The target is a histidine kinase from Verrucomicrobiota, or possibly a single domain of that protein.

Target sequence: MKRPNTALIVDDEPHVRMYLKLILKQIGFKTFIEAKNGQEGVDFYKLRKPDLVLLDVNMPVKEGMEALEEIMQFDPTAVVVVTSSVASRQAVEQSVELGASYYIRKDTPKEEIAEQLDSLINDIWE

Its binding site combined a partly hydrophobic helix with neighbouring loops rich in charged residues. An 86-residue minibinder lay across both.

Starting binder sequence: NFLSKEEFERLLEENNGAREVLRELFAEASIEELEEIIAYLERGDKYALLHMAQLVSDALRDSHKDPAFQEVVIEIARRVLREMKQ

The two are predicted to dock like this:
């Protein structure tokens, strides 16, 4: 069974990308594509078709949700995990309506994020 | 309650090489990225400090509120940045 290998991390804050990249390395990802805004995220998705996308919706919120929508329209099979500084019911619901596979708060403990992502990966790539 | 800078430095040394973990992570960034990270840390950005604390240890996650943590992490990052520019 092939595990995912390539992740696209879309977040305008480099410390967040560093943090998430370390977590993804822990669970077996080996190739990382980094985008600092929604448009780069969409462009890099179309070019590289990564196995997993971590997408920040707290870049101007409109830009994050637009990127999610564009990715899902381009590739309905995309696996996009939305990351956020605040877990609002509205943001979670909008993300699901646009096709996100999962939603993670950025202040979730590192080991809990790793567990949640590993569980998601096992559910999808089994 | 908050620790002095010296107390926090000792805590990092006692915590399984936490200082070296941070140095290695910062060294993986580009010069431009590390400069940007330092700017976030200097402003006291809550999530920048929280994520740095969690990279060290979940046991130290509340350290992001400690001014000594902010000061020490910035010092580590700036030292790495200077080494990159040599």
């Amino acid at each position: 069974m092939k595990r995912p290998n390539t992740a696209l991390i879309v977040d305008d804050e480099p410390h967040v990308r560093m943090y998430l990249k370390l977590i993804l390395k822990q669970i077996g990802f080996k190739t990382f594509i980094e985008a600092k805004n929604g448009q780069e995220g969409v462009d890099f998705y179309k070019l590289r078709k990564p196995d997993l996308v971590l997408l920040d919706v707290n870049m101007p919120v409109k830009e994050g949700m637009e990127a999610l929508e564009e990715i899902m329209q381009f590739d309905p099979t995309a696996v996009v995990v939305v990351t956020s500084s605040v877990a609002s019911r509205q943001a979670v619901e909008q993300s699901v309506e646009l096709g996100a596979s999962y939603y993670i708060r950025k202040d979730t403990p590192k080991e809990e994020i790793a567990e949640q992502l590993d569980s998601l990966i096992n559910d999808i790539w089994e | 309650n908050f620790l002095s800078k010296e107390e926090f430095e000792r805590l990092l040394e006692e915590n399984n090489g936490a200082r070296e973990v941070l140095r290695e992570l910062f060294a993986e960034a580009s010069i431009e990225e590390l400069e940007e990270i330092i700017a976030y840390l200097e402003r006291g950005d809550k999530y920048a400090l929280l994520h740095m604390a969690q990279l060290v240890s979940d046991a130290l996650r509340d350290s992001h509120k400690d001014p000594a943590f902010q000061e020490v992490v910035i010092e580590i990052a700036r030292r790495v940045l200077r080494e990159m520019k040599q």

The target helix presented Pro14, His15, Met18, Tyr19 and Leu22, while Ser85 and the stretch from Lys106 to Glu111 completed the core of the site. The binder's second and third helices met the target helix, and its fourth spanned both helix and loops. All structures and binding outcomes here were computed, not measured. Each variant was compared with the parent sequence, meaning the best design up to that point.

The first variant, Asp58Leu, replaced a binder loop aspartate that only grazed target Lys110 and Glu111. The edit was predicted to leave affinity about the same and was not kept. Leucine found no steady partner, although binder Gln54 gained a hydrogen bond to the target Lys110 backbone. The aspartate's charge seemed dispensable in this setting.

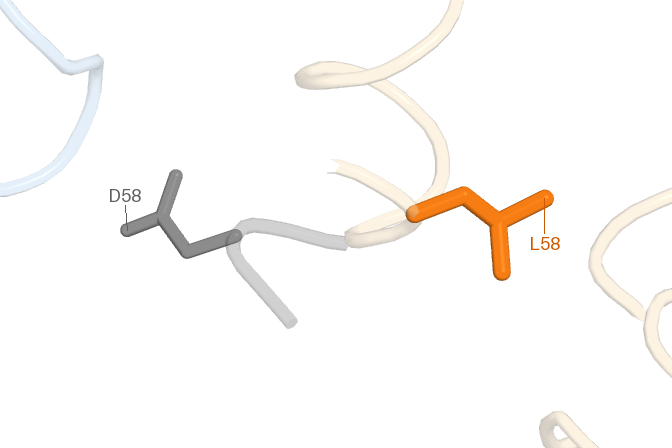
Asp58Leu is shown with the old side chain gray and the new one orange; target residues, blue in other close-ups, are too distant to be drawn. The close-ups each come from a single predicted structure, whose polar contacts are dashed; the text follows the consensus of the predictions, so the two can differ.

Asp45Lys reversed the charge of another binder loop residue, which lightly touched target His15. The predicted binding outlook was negative, and aspartate stayed. The complex could not be modelled reliably, so contacts offered no explanation.

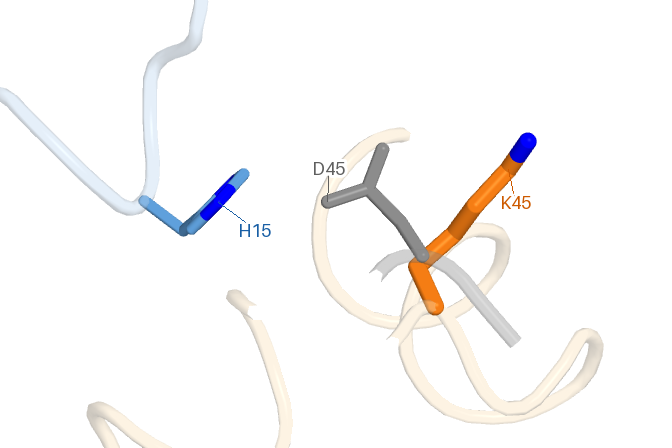
Asp45Lys is shown beside target His15.

Asp45Pro changed the same loop residue, alongside Arg61Gln in the fifth helix, where arginine had rested on target Pro109 and hydrogen-bonded to the Asp107 backbone. With these edits, the binder was expected to bind less tightly, and neither was kept. Its placement became uncertain. Proline restricts the backbone and glutamine has less reach than arginine, so either could have contributed.

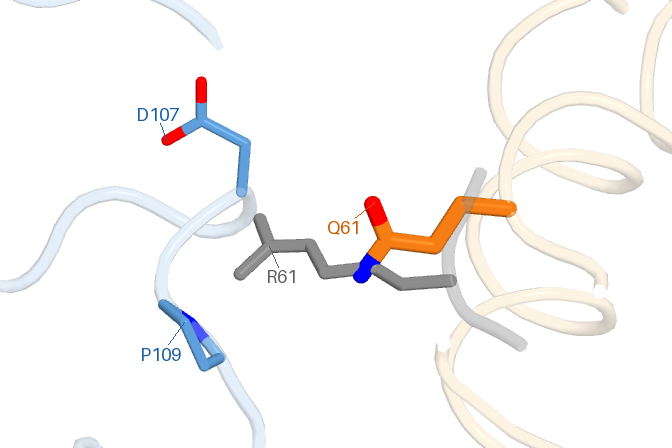
Arg61Gln is shown with target Asp107 and Pro109.

Ala48Pro and Leu50Met altered fourth-helix residues that lay against target His15 and Asp107, respectively. The pair was predicted to compromise affinity and was dropped. No dependable pose emerged. Proline lacks the amide hydrogen that helical hydrogen bonding requires, making it a plausible cause, though its effect was not isolated.

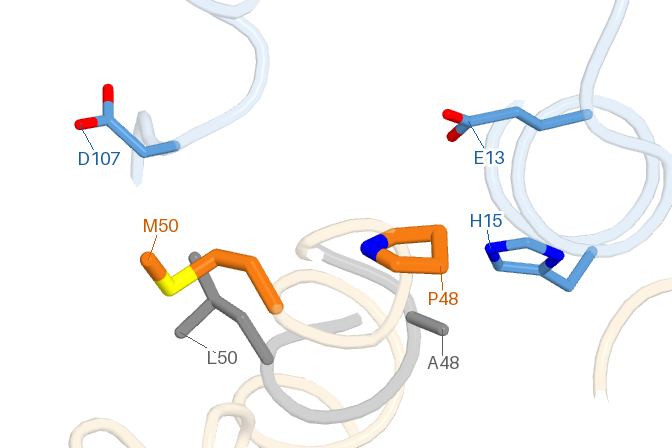
Ala48Pro and Leu50Met appear with target Glu13, His15 and Asp107.

Asp58Arg returned to the loop position bordering target Lys110 and Glu111. The computed outlook was unfavorable, and the parent sequence stood. The binder could not be placed with confidence. Since leucine had been tolerated, the likelier problem was arginine's length or positive charge, rather than loss of the acid.

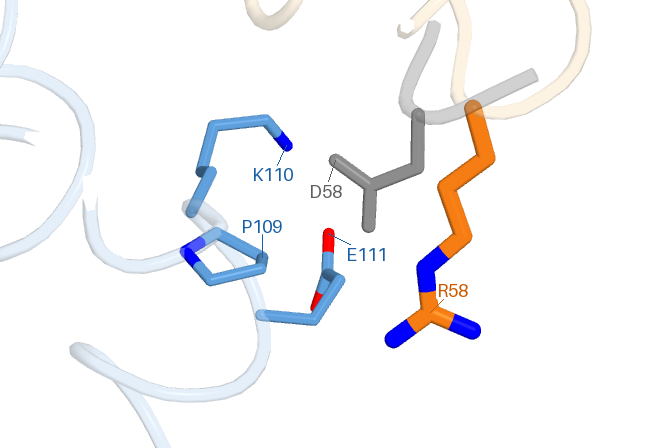
Asp58Arg is shown near target Pro109, Lys110 and Glu111.

Gln54Met replaced a fourth-helix glutamine that both touched and hydrogen-bonded to target Tyr19. With this edit, the modelled binder appeared to bind more tightly, and Met54 entered the parent sequence. It lay against target Tyr19 and Asp107, and its backbone hydrogen-bonded to Lys110. A flexible nonpolar side chain probably suited the aromatic ring well enough to outweigh the lost side-chain hydrogen bond.

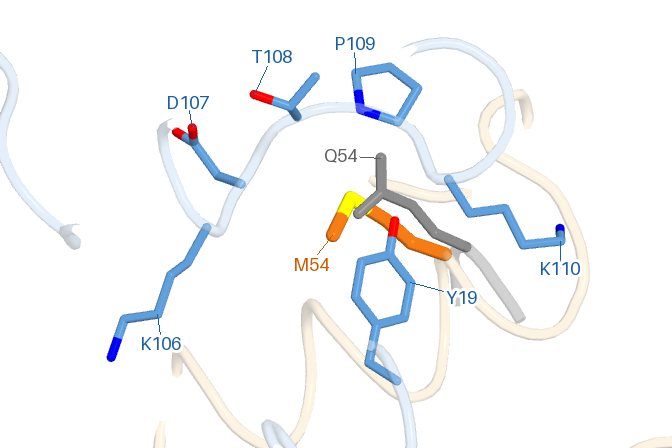
Gln54Met is shown with target Tyr19 and Lys106 through Lys110.

Glu33Asp shortened a third-helix acid that sat near the like charge of target Glu34. The edit was predicted to boost affinity and was carried forward. Aspartate remained near Glu34, but touched target Pro14 and formed salt bridges with Arg17 and Lys36. Binder Glu32 also paired with that lysine. Removing one methylene apparently positioned the charge better among the target's basic residues.

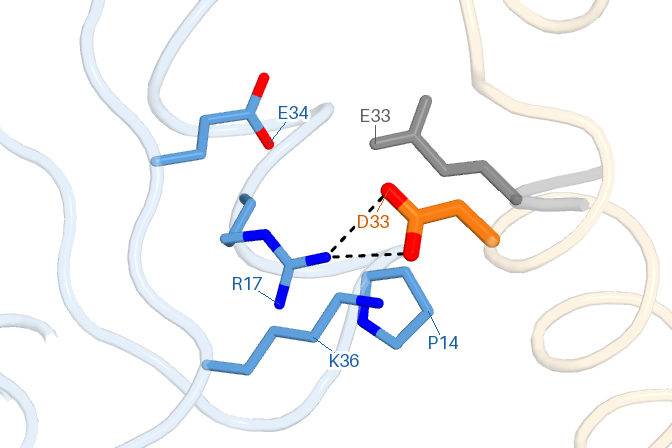
Glu33Asp appears among target Pro14, Arg17, Glu34 and Lys36.

Tyr40Ile removed a third-helix aromatic ring that rested on target His15. The predicted outlook for binding was poorer, so tyrosine remained. Isoleucine still touched His15, but binder Arg61 lost its hydrogen bond to the target Asp107 backbone. A flat ring may cover histidine better than a branched aliphatic group does.

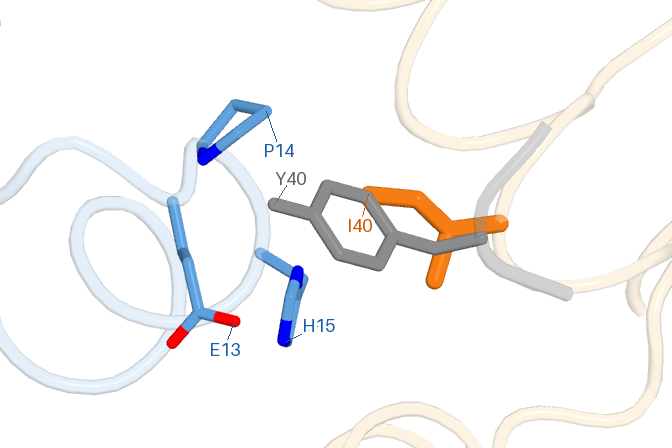
Tyr40Ile is shown with target Glu13, Pro14 and His15.

Ala48Val enlarged the small fourth-helix residue facing target His15. With valine, the binder was computed to bind less tightly, and alanine was retained. Valine kept the contact, but binder Tyr40 lost its own with His15. New contacts from binder Val21 and Glu28 to target Leu22 and Lys21 evidently did not compensate, suggesting little spare room around the histidine.

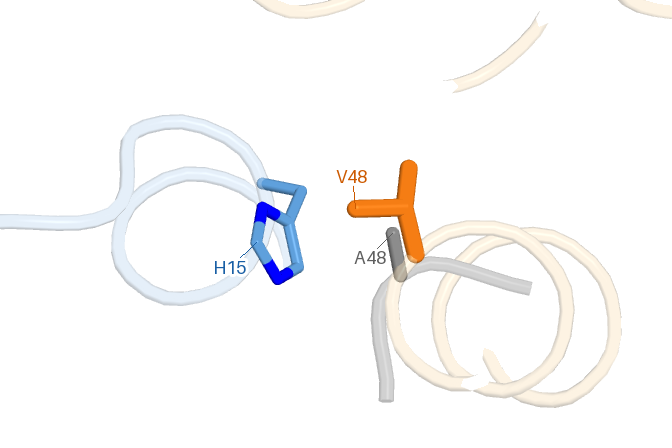
Ala48Val is shown against target His15.

Ala29Met lengthened a binder loop residue that just brushed target Met18. The edit was predicted to weaken affinity and was set aside. Binder Met29 and Met52 both now packed against target Met18, so the contacts did not explain the result. Added contact alone was no guarantee of improvement.

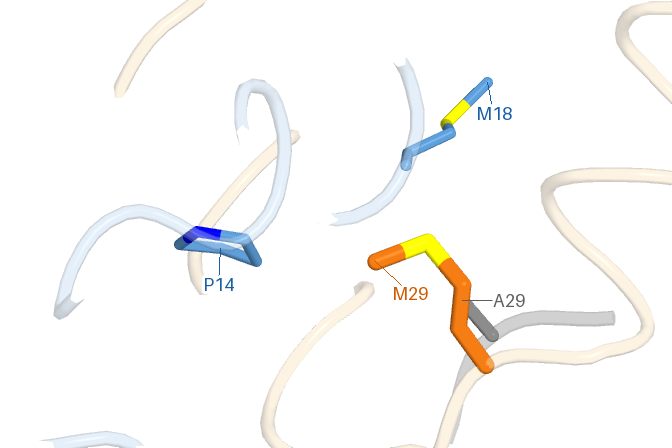
Ala29Met appears with target Pro14 and Met18.

Asp33Tyr and Tyr40Leu replaced the acid bridging target Arg17 and Lys36 and the ring against target His15. The computed binding outlook was strongly negative, and both were discarded. No reliable arrangement was found. Tyrosine cannot form those salt bridges, and leucine, like isoleucine, lacks a ring, so both edits may have mattered.

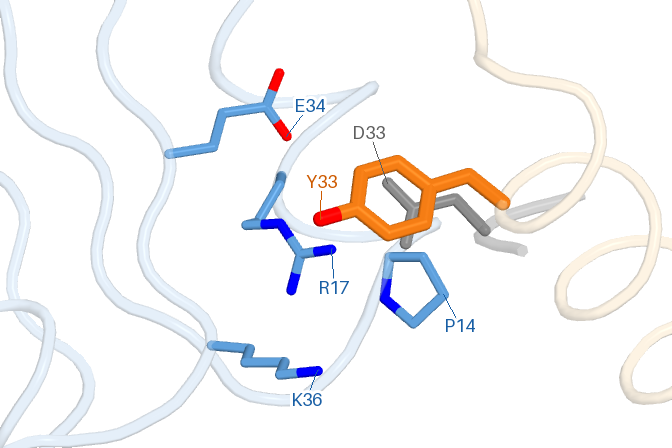
Asp33Tyr is shown with target Pro14, Arg17, Glu34 and Lys36.

Tyr47Met exchanged a fourth-helix ring lying against target Ser85 and Asp107. With methionine, the binder was predicted to hold the target more tightly, and this became the parent sequence. Met47 contacted target Lys106 and Asp107. Binder Leu50 also met Asp107, while binder Asp58 gained packing and a hydrogen bond to the backbone at target Lys110. The slimmer side chain may have let the binder settle against this stretch.

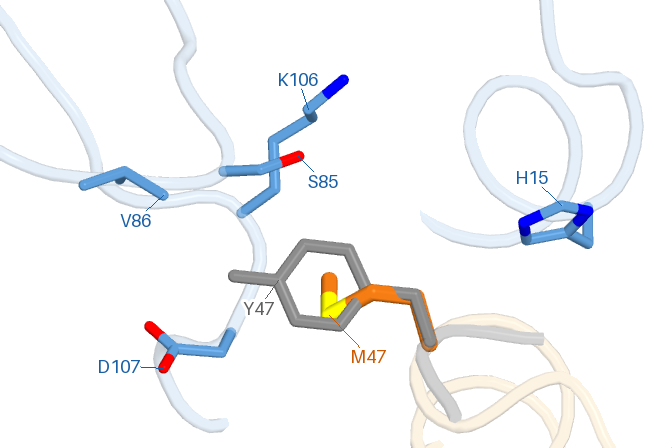
Tyr47Met appears with target His15, Ser85, Val86, Lys106 and Asp107.

Glu36Tyr changed a third-helix contact with target Pro14, while Leu55Phe changed a fourth-helix contact with target Met18, Tyr19 and Leu22. Together they were predicted to compromise affinity severely and were not kept. Both rings retained those partners, and backbone hydrogen bonds to target Lys110 appeared. However, binder Leu25, Phe26 and Met52 lost contacts along the target helix. Extra bulk at either position may have propped the surfaces apart.

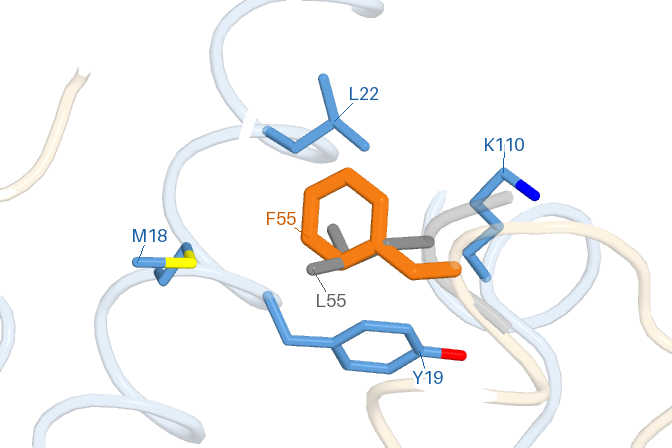
Leu55Phe is shown with target Met18, Tyr19, Leu22 and Lys110.

Ala48Leu, opposite target His15, came with His51Leu, which replaced a fourth-helix histidine touching target Tyr19 and Lys106 and hydrogen-bonding to the latter's backbone. The modelled outlook was far worse, leaving the parent sequence unchanged. Both leucines met target His15, and Leu51 also touched Val16 and Tyr19, but the Lys106 link vanished. Binder Met47, Met52 and Met54 lost contacts too. Crowding, the missing hydrogen bond or both could have been responsible.

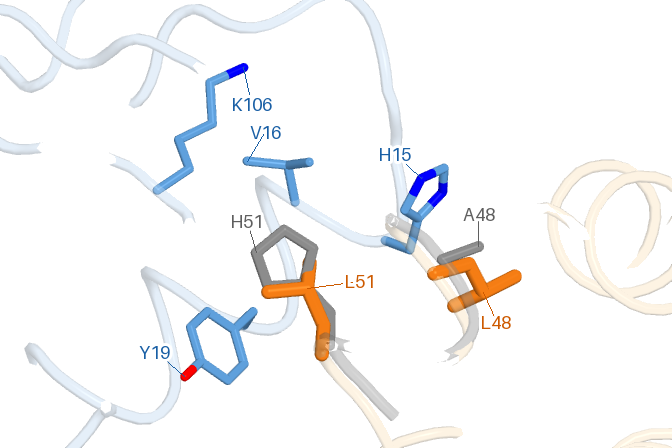
His51Leu and Ala48Leu appear with target His15, Val16, Tyr19 and Lys106.

Asp33Glu lengthened the acid paired with target Arg17 and Lys36, while Asp45Gln changed a loop residue that now had no steady target partner. With both, the binder was expected to bind far less tightly, and they were rejected. The pose was uncertain. Because earlier designs had docked with Glu33, losing Asp45 probably contributed, perhaps by unsettling the binder's own loop.

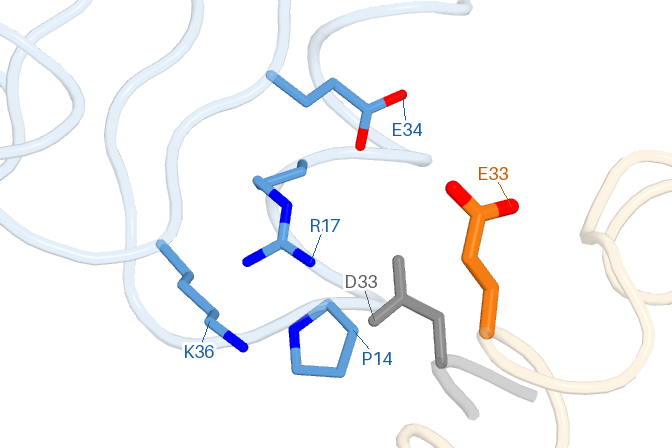
Asp33Glu is shown among target Pro14, Arg17, Glu34 and Lys36.

Phe8Met altered a first-helix residue with no lasting target contact. The edit was predicted to raise affinity and was adopted. Methionine also stayed clear of the target, while binder Met47 and Asp58 lost packing on target Lys106 and Lys110. Asp58 no longer sat near the like charge of target Glu111, but the contacts gave no clear reason for the gain.

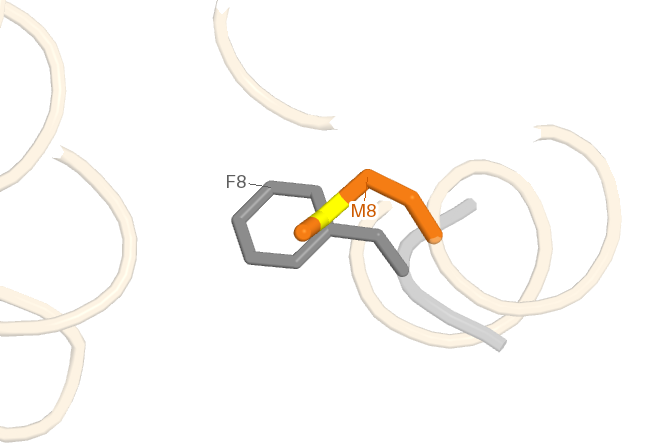
Phe8Met is shown with no target residue near enough to draw.

Leu55His put a polar ring where leucine had met target Met18, Tyr19 and Leu22. The predicted binding outlook was negative, and leucine stayed. Histidine kept Tyr19 and Leu22 and gained a backbone hydrogen bond to target Lys110, but both it and binder Phe26 lost Met18. Binder Asp33 also lost its bridge to target Lys36. This hydrophobic patch seemed to prefer an aliphatic partner.

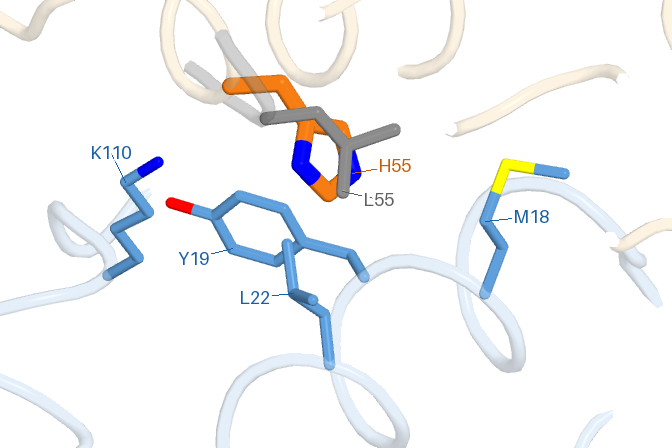
Leu55His appears with target Met18, Tyr19, Leu22 and Lys110.

Ala18Gly and Phe26Leu changed the binder's second helix, where alanine had no steady target contact and phenylalanine touched target Met18. With the pair, the modelled binder appeared to bind more tightly, and both were kept. Glycine made no steady contact, and leucine retained Met18. Binder Met47, His51 and Met54 gained target Lys106, Val16 and Pro109, respectively, while some packing on Met18 and Asp107 was lost. The binder may have reseated slightly, but neither edit could be credited alone.

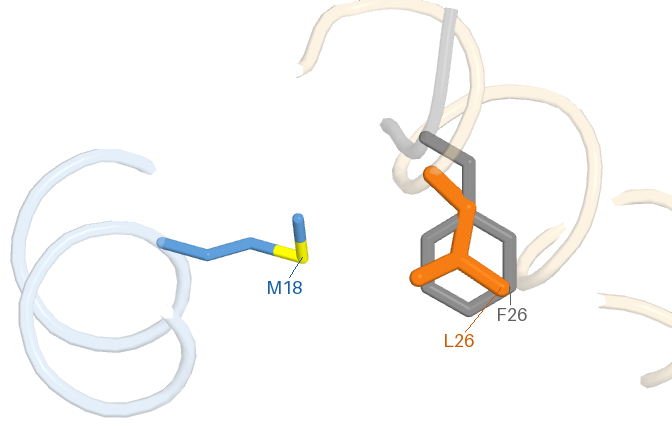
Phe26Leu is shown beside target Met18.

That variant was the best overall, carrying Phe8Met, Ala18Gly, Phe26Leu, Glu33Asp, Tyr47Met and Gln54Met. Its predicted binding was far better than that of the starting design, and its interface was modelled with confidence.

Final binder sequence: NFLSKEEMERLLEENNGGREVLRELLAEASIEDLEEIIAYLERGDKMALLHMAMLVSDALRDSHKDPAFQEVVIEIARRVLREMKQ

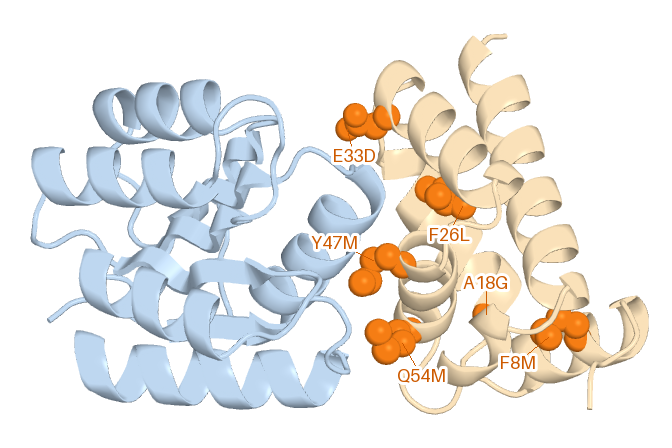
The final complex is shown with the target pale blue, the binder pale orange and side chains that differ from the start as orange spheres.

For this target, the predictions favored a binder whose fourth helix joined the two halves of the site. Flexible methionines at binder positions 47 and 54 suited the target's Lys106 loop and Tyr19, His51 supplied a hydrogen bond to the loop backbone, and aliphatic Leu55 covered the target's Met18, Tyr19 and Leu22 patch, helped by binder Leu25 and Leu26. Around target His15, they favored a small residue at binder position 48 and an aromatic one at 40. Opposite target Arg17 and Lys36, they favored a short acid at position 33.

The predictions argued against extra bulk at binder position 48, methionine at 29, a polar ring at 55 and arginine at 58. On the weaker evidence of paired edits, they also discouraged proline at 48 and phenylalanine at 55. They favored leaving binder Asp45 in place, since every variant that replaced it lost a dependable pose even though the aspartate scarcely touched the target.